# Recognizing a helical surface on an AAA family ATPase

A binder that covers a protein surface must displace water from nonpolar and polar groups alike. Burying the first kind is generally favorable, while burying the second is costly unless new partners replace the water. The site considered here, on an AAA family ATPase from Actinomycetota, poses both problems: its helices carry aliphatic and aromatic side chains, interspersed with and bordered by charges, amides and hydroxyls.

Target sequence: MATFHLVSAPIGAGKTTKALEIADQTDAILLSPDQWMHASGIPLRNSEVRTYIEQAQLKIALLVLSQGSDVVIDWGTWGRAERLDIISRVKAEGNTVNGYFLTPELSVLMSQVETRESNWRISDRATPSEIVDSLENFENPQSDELLEYAEIWFSGCEGF

The starting binder is a 64-residue miniprotein with two helices joined by a loop.

Starting sequence: MPTEEEREEFAERLEEEFLEFAEVIESYEGDDGRPFVIEAFYEPAEEIFEKVEKKYERQEEERQ

In silico complex, binder last:
């Protein structure tokens, strides 16, 4: 009945900006772990709590979709298995999924993080090593996954 | 458009998810040994509910 907008990107690619753009264009409800963590005083590096927040946000997303409202997430979703699990759960409820992939070159990621986080405490900034790891751990969608999306959008990516 | 009963069920289930989430988050401690601020989740829950309600209102207007 509604669309789940899945944004997939390494650190620094602009997933939150893209997610806000999608929310404005589609009237989708944005579910952002960073927003919830910030509001709760949870350090952004607390990966265990972030994982639980994302699980809670998926349950909430399914409820929102059941009411006919679109949802967009800005989780990053680097792994194919995670994306395919999300797709499966969303489609089992009779909804559709759109994919948005942001994979700019490493130099662009580094520059964008420096610009975004230059006024942050050093302890809150993504480190160069974390940015590299996010890009190296990022799994590009393959043909089986691509068939599951109703629409797909790519930024900075070749080969489609 | 959902019925009034379906909308009430949505609100109840949404609240239940946030309450369950809050209980789990309260079991974690920050680096200073204090629990995380749970009251901050009430505002996101209200925002979600209000956005869904606005969508019902637009759908109702379009049917009339």
């Amino acid at each position: 009945m509604a669309t789940f907008h899945l944004v997939s990107a390494p650190i620094g690619a602009g997933k939150t900006t893209k997610a806000l753009e999608i929310a404005d264009q589609t009237d989708a409800i944005l579910l952002s772990p960073d927003q919830w963590m910030h509001a709760s005083g949870i350090p952004l590096r607390n990966s265990e709590v972030r994982t639980y927040i994302e699980q809670a946000q998926l349950k909430i997303a399914l409820l929102v979709l059941s009411q006919g409202s679109d949802v967009v997430i800005d989780w990053g979703t680097w792994g194919r298995a995670e994306r395919l699990d999300i797709i499966s759960r969303v489609k089992a409820e009779g909804n559709t999924v759109n994919g948005y992939f942001l994979t700019p070159e490493l130099s662009v990621l580094m520059s964008q993080v420096e610009t975004r986080e230059s006024n942050w405490r050093i302890s809150d900034r993504a480190t160069p090593s974390e940015i590299v790891d996010s890009l190296e751990n990022f799994e590009n969608p393959q043909s089986d996954e691509l068939l599951e999306y109703a629409e797909i959008w790519f930024s900075g990516c070749e080969g489609f | 458009m959902p019925t009034e009963e379906e909308r009430e069920e949505f609100a109840e289930r949404l609240e239940e998810e946030f309450l369950e989430f809050a209980e789990v988050i309260e079991s974690y401690e920050g680096d200073d040994g204090r629990p995380f601020v749970i009251e901050a989740f009430y505002e996101p829950a209200e925002e979600i509910f209000e956005k869904v309600e606005k969508k019902y209102e637009r759908q109702e207007e379009e049917r009339q």

All structures and binding outcomes described here are computed predictions, not laboratory measurements. Each variant is made from, and compared with, the best design so far, called the reference. Mutations always belong to the binder.

## The end of helix 1

V24Y is predicted to be neutral. Valine rests against target Y52, and the larger tyrosine also reaches target V49. Meanwhile binder Y28 loses its hydrogen bond to target E48, among other shifts, so gains and losses may cancel. The starting design remains the reference.

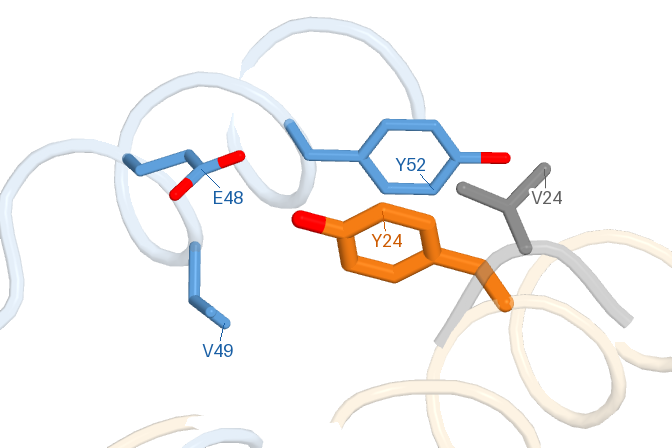
V24Y beside target E48, V49 and Y52, with the old side chain in gray, the new one in orange and target residues in blue. Here and below, any dashes link polar atoms that lie close in one sampled model; the description keeps to bonds found in a majority of the models.

## Helix 2 and the polar rim

With K55Q, predicted binding is stronger. Lysine merely lies against target S69, whereas glutamine hydrogen-bonds to S69 and to the backbone of target D27. Binder Q59 also gains a hydrogen bond to the backbone of target G68. An amide, which can both donate and accept, plausibly suits these polar loops. K55Q is carried forward.

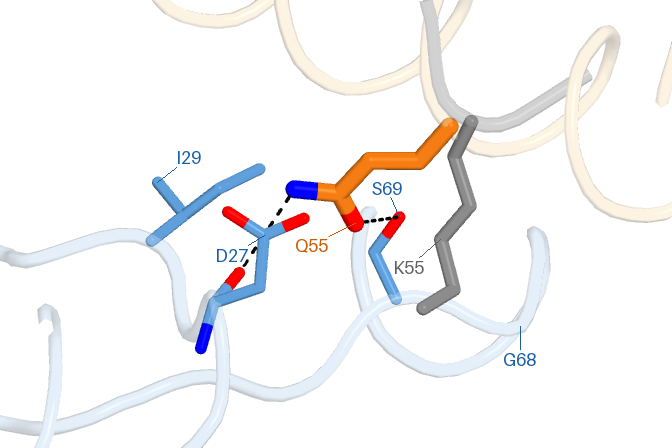
K55Q with target D27, I29, G68 and S69.

Computed binding goes down with Y56R. The tyrosine has no persistent target contact here, and arginine adds a hydrogen bond to target Q67. However, binder P2 separates from Q67 and binder F10 from target V64, suggesting that the new bond comes at the expense of neighboring packing. Tyrosine stays.

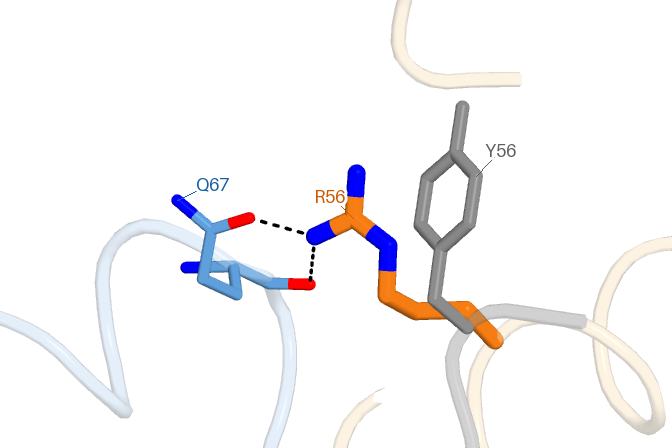
Y56R next to target Q67.

Together, P2L, V37T and A40T are predicted to be deleterious. Leucine preserves proline's contact with target Q67. Binder T40 adds a hydrogen bond to target S40, while position 37 loses its faint contact there and binder Q59 loses its bond to target G68. Desolvating the new hydroxyls may cost more than it returns, but no mutation is isolated. None is kept.

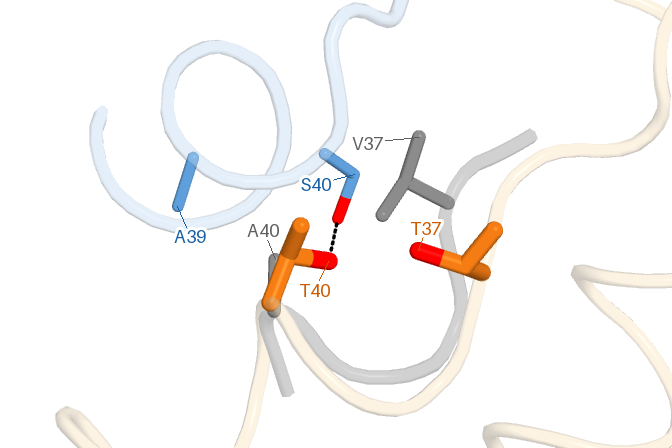
A40T and V37T near target A39 and S40.

## Around target L63 and I29

R13Q leaves computed binding essentially unchanged. Both side chains lie against target L63, probably through their methylene groups, so the positive charge appears dispensable. The reference retains arginine.

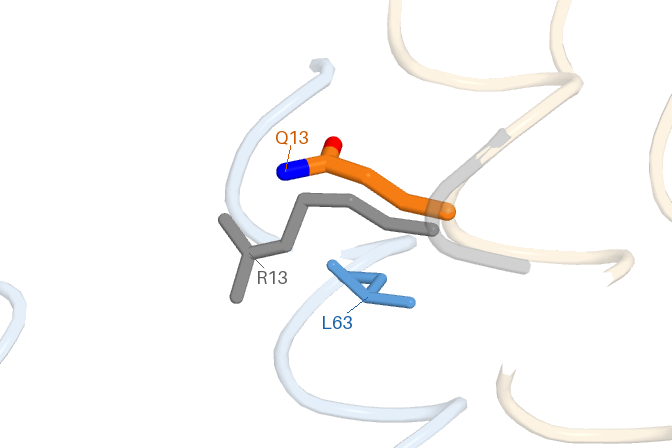
R13Q alongside target L63.

The variant carrying R13I and I48L is expected to be a much weaker binder. In the reference, binder R13 meets target L63, and binder I48 grazes target I29, L31, W36, I60 and V64. The variant cannot be placed reliably on the target, so there are no new contacts to explain the loss or assign it to either mutation. Both are dropped.

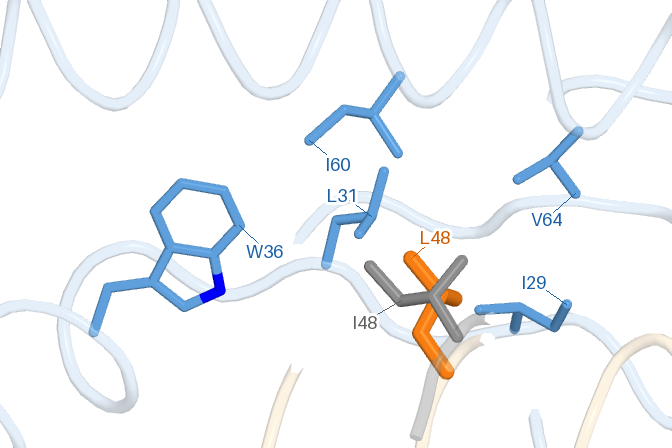
I48L with target I29, L31, W36, I60 and V64.

## The binder's loop and the nonpolar center

The predicted effect of Y28K is neutral. Tyrosine hydrogen-bonds to target E48 and lies against E48 and V49. Lysine instead forms a salt bridge with E48 and a hydrogen bond to target Y52. Exposed ion pairs compete with water, which may explain why the exchange brings no clear gain. It is not adopted.

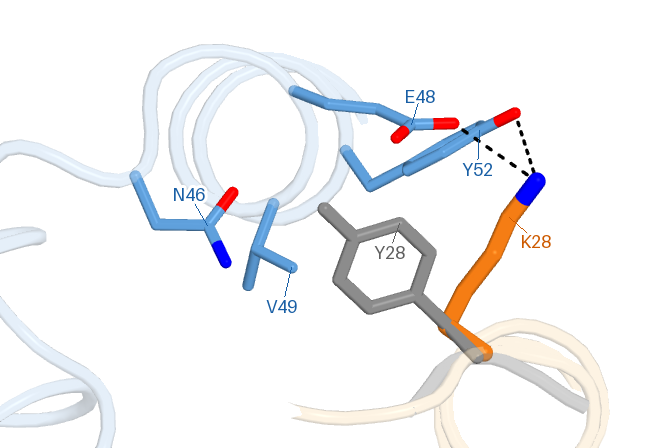
Y28K among target N46, E48, V49 and Y52.

Combining Y28Q, P44A and K51H makes predicted binding weaker. Glutamine keeps the hydrogen bond to target E48 but trades contact with V49 for Y52. Alanine still touches target W36, and histidine adds a bond to the backbone of target D27. Elsewhere, binder V52 loses target V64 and binder Q59 loses target G68. Reduced nonpolar coverage is one possible cause, though the mutations cannot be separated. The reference stands.

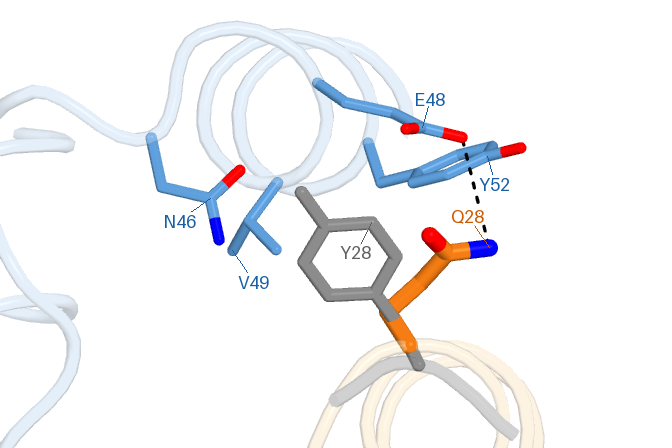
Y28Q with target N46, E48, V49 and Y52.

L14I, F18Y and Q59Y are jointly predicted to be neutral. Binder I14 reaches target L63 as well as I60, and binder Y18 meets target W36 and I60 as phenylalanine does. Position 59 gives up its hydrogen bond to target G68, while binder K51 and Y56 gain bonds to target A28 and Q67, respectively. These exchanges seem to balance, and the set is not retained.

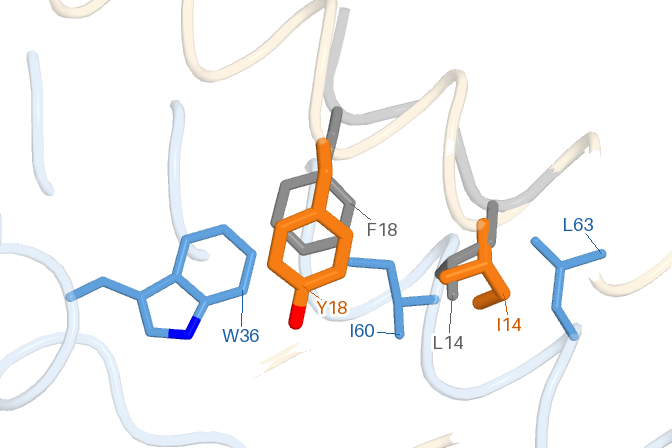
F18Y and L14I facing target W36, I60 and L63.

With Y28F and P44I, computed binding goes up. Phenylalanine cannot hydrogen-bond to target E48 as tyrosine does, but its ring lies against target E48, V49 and Y52. Isoleucine replaces proline against target W36 and restores a backbone NH to helix 2. Better nonpolar packing or a more regular helix could contribute, and neither mutation can be credited alone. Both enter the reference.

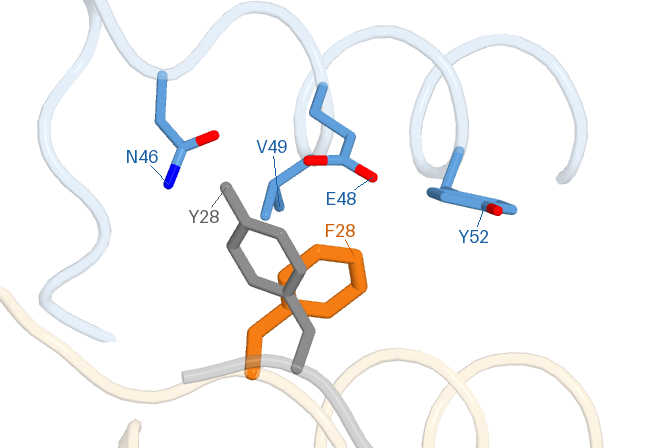
Y28F beside target N46, E48, V49 and Y52.

The combination of E17W, F21I and Q59M is predicted to be beneficial. Glutamate touches only target K59, whereas tryptophan spreads across K59, I60 and L63. The smaller residue at position 21 leaves target W36 and I53, keeps A56 and gains I60, while binder I25 moves into contact with target Y52 and I53. Methionine sits more firmly against target G68. Helix 1 appears to fit the nonpolar surface better as a whole, and all three mutations are kept.

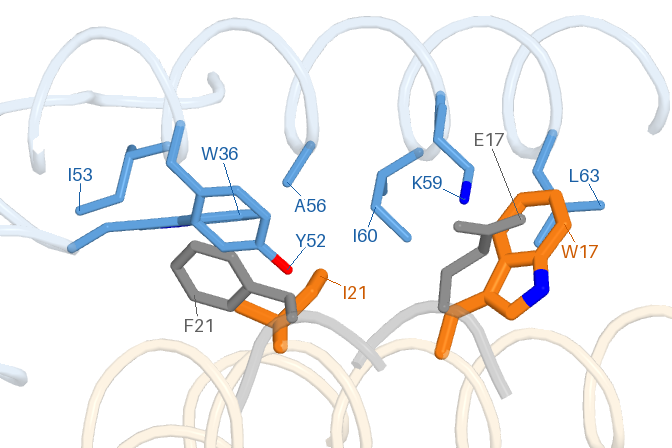
F21I and E17W with target W36, Y52, I53, A56, K59, I60 and L63.

F41Q makes little difference to predicted binding. The ring covers target W36, A39 and S40, while glutamine hydrogen-bonds to S40 and the W36 backbone. This patch offers both carbon surface and polar partners, and apparently accepts either chemistry. Phenylalanine remains.

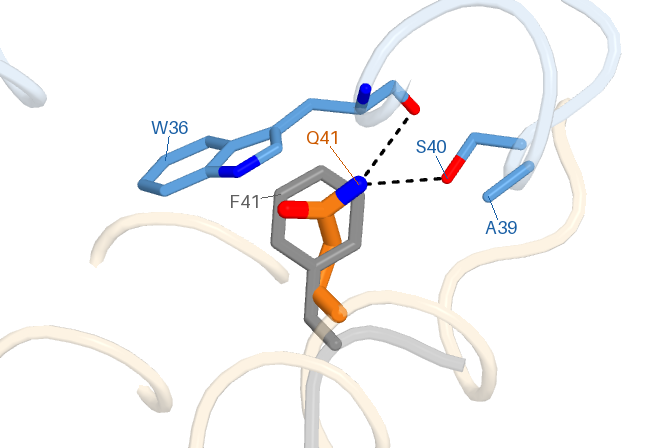
F41Q near target W36, A39 and S40.

## The two ends of the interface

E29F with K51R has a strongly negative predicted effect. Where glutamate only brushes target I42, phenylalanine contacts I42 and V49. Arginine stays against target I29 and adds a salt bridge to D27 and a hydrogen bond to the A28 backbone. Binder Y56 and M59 lose packing against target Q67 and G68, but the contacts do not readily explain so large a drop. The pair is discarded.

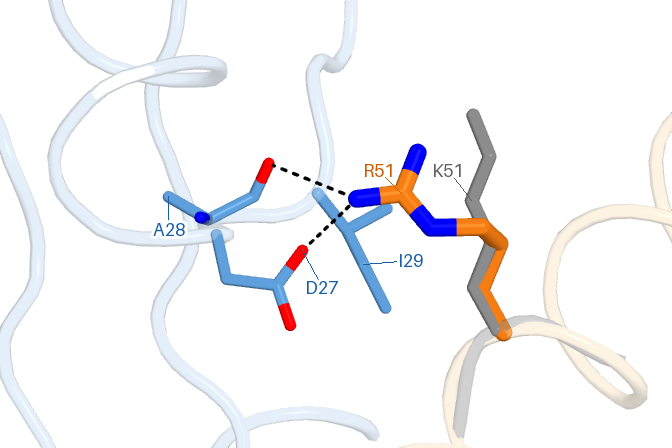
K51R beside target D27, A28 and I29.

Pairing V24Y with Y56R gives weaker predicted binding. Position 24 still meets only target Y52. Binder Y56 by now both hydrogen-bonds to target Q67 and lies against it, and arginine preserves only the bond. Binder P2 and F10 lose the same contacts as with Y56R alone, which points to arginine as the likelier cause. Neither mutation is kept.

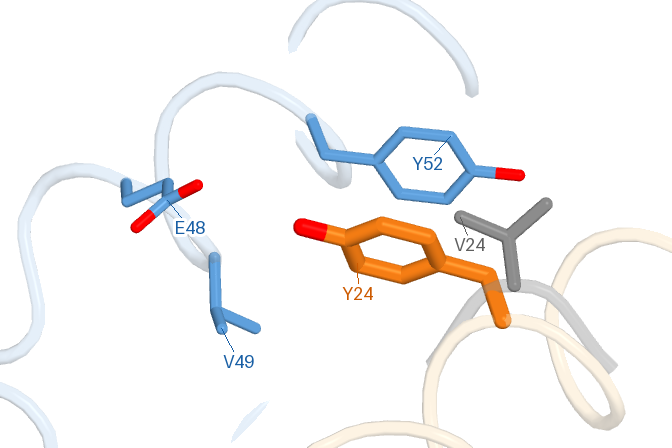
V24Y with target E48, V49 and Y52.

The variant with I25L, E43K and K51R is expected to be a stronger binder. Leucine keeps isoleucine's contacts with target S40, Y52 and I53, and position 43 has no lasting contact before or after. Arginine forms a salt bridge with target D27 and hydrogen-bonds to the D27 and A28 backbone. Binder I21 also reaches target W36, and binder D31 pairs with target R121.

The gain cannot be apportioned, but arginine is evidently acceptable at position 51, which casts suspicion on E29F in the earlier pair. This variant becomes the reference.

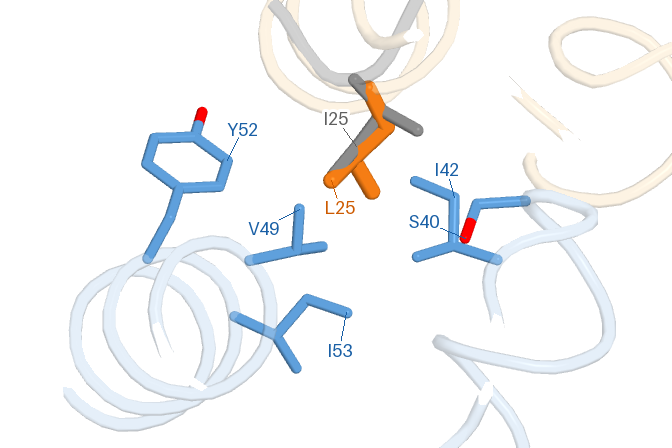
I25L among target S40, I42, V49, Y52 and I53.

## Aromatic contacts across the binding face

With W17L, V24Y and E53M, computed binding goes down sharply. Leucine holds target K59 and I60 but falls short of L63. Tyrosine finds no partner beyond target Y52, and methionine only skims target Q67. Binder P2, F10 and I21 also lose target Q67, V64 and I60, respectively. Removing the broad indole is a plausible contributor, though it is not tested alone. The reference is unchanged.

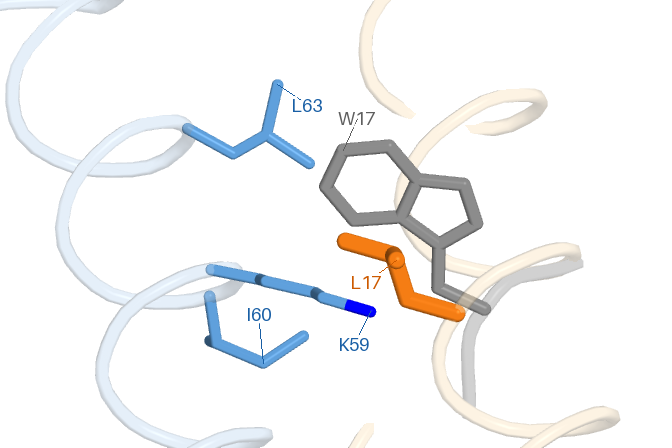
W17L facing target K59, I60 and L63.

For F28K, F41Q and Y56R together, predicted binding is much weaker. Lysine pairs with target E48 but leaves I42, glutamine trades packing around target W36 for a hydrogen bond to S40, and arginine keeps only the bond to target Q67. Binder W17 and I21 lose target L63 and I60, respectively. Lysine at 28 and glutamine at 41 are each predicted to be neutral in earlier backgrounds, so removing several rings at once may exceed what the interface can absorb. All three rings stay.

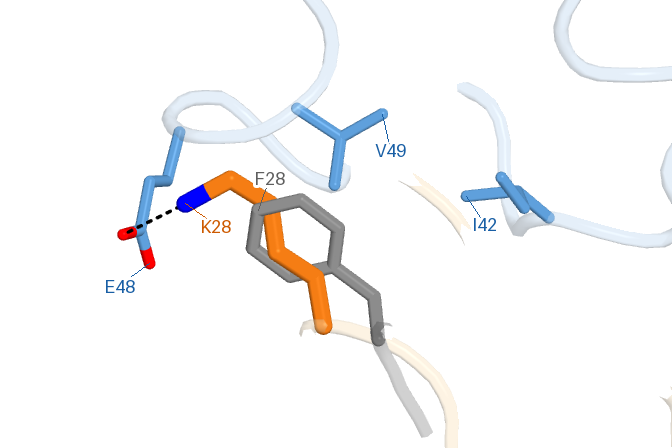
F28K near target I42, E48 and V49.

The predicted effect of V24Y, G33S and Y56R is negative. Position 24 remains against target Y52, position 33 has no stable contact as either residue, and arginine hardly reaches target Q67. Binder P2, F10 and I21 again lose contacts. The result is consistent with a recurring penalty for Y56R, and the variant is set aside.

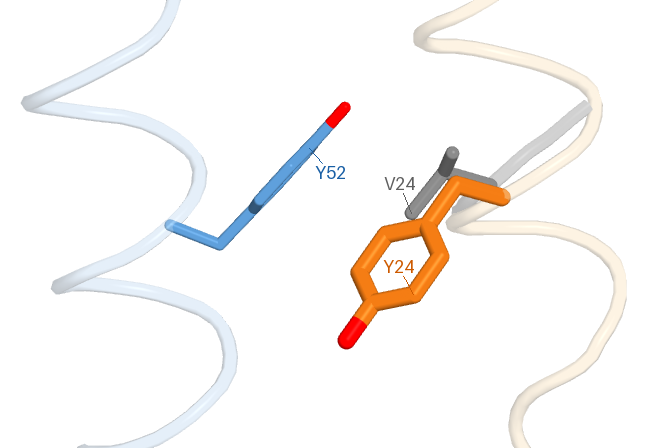
V24Y next to target Y52.

## The interface as a whole

The best design carries E17W, F21I, I25L, Y28F, E43K, P44I, K51R, K55Q and Q59M. Its predicted binding is much stronger than that of the starting design, and its interface is modelled with confidence.

Final sequence: MPTEEEREEFAERLEEWFLEIAEVLESFEGDDGRPFVIEAFYKIAEEIFERVEKQYERMEEERQ

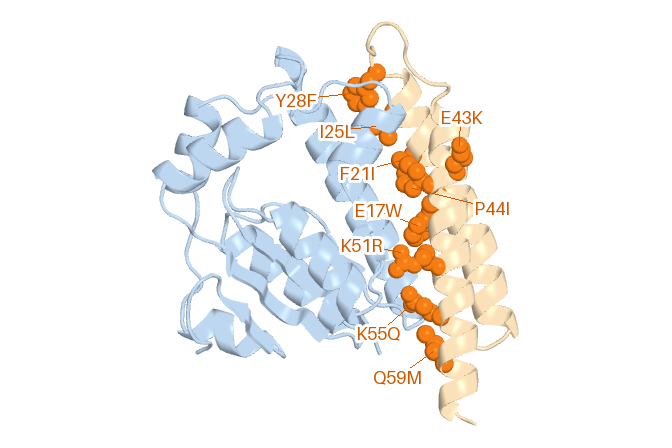
The final complex, with the target in pale blue, the binder in pale orange and side chains that differ from the start as orange spheres.

The predictions favor a continuous nonpolar face over the target's helices. Binder F10, L14, W17, F18, I21 and L25 cover the surface running from target V64 and L63 through I60 and W36 to I53 and Y52. Binder F28 extends it toward target I42 and V49, while binder F41 and I44 meet target W36 from helix 2. The favored pattern has aromatic rings at 17 and 28 and branched aliphatic chains at 21, 25 and 44, although each of these arrives alongside other mutations.

At the polar rim, the predictions favor side chains that hydrogen-bond to the target's loops. Glutamine at binder position 55, engaging target D27 and S69, is the only predicted gain traced to a single mutation. Binder R51 and R58 complement the charge of target D27, and binder Y56 offers target Q67 both a ring and a hydrogen bond.

In single changes, the models tolerate glutamine at binder position 13 or 41, tyrosine at 24 and lysine at 28, with no clear gain. They disfavor arginine at 56 in every setting tried, and strongly disfavor the combinations containing W17L, E29F, R13I with I48L, or several aromatic-to-polar changes at once. On this target, an added hydrogen bond or salt bridge is most likely to improve predicted binding when the surrounding packing is preserved.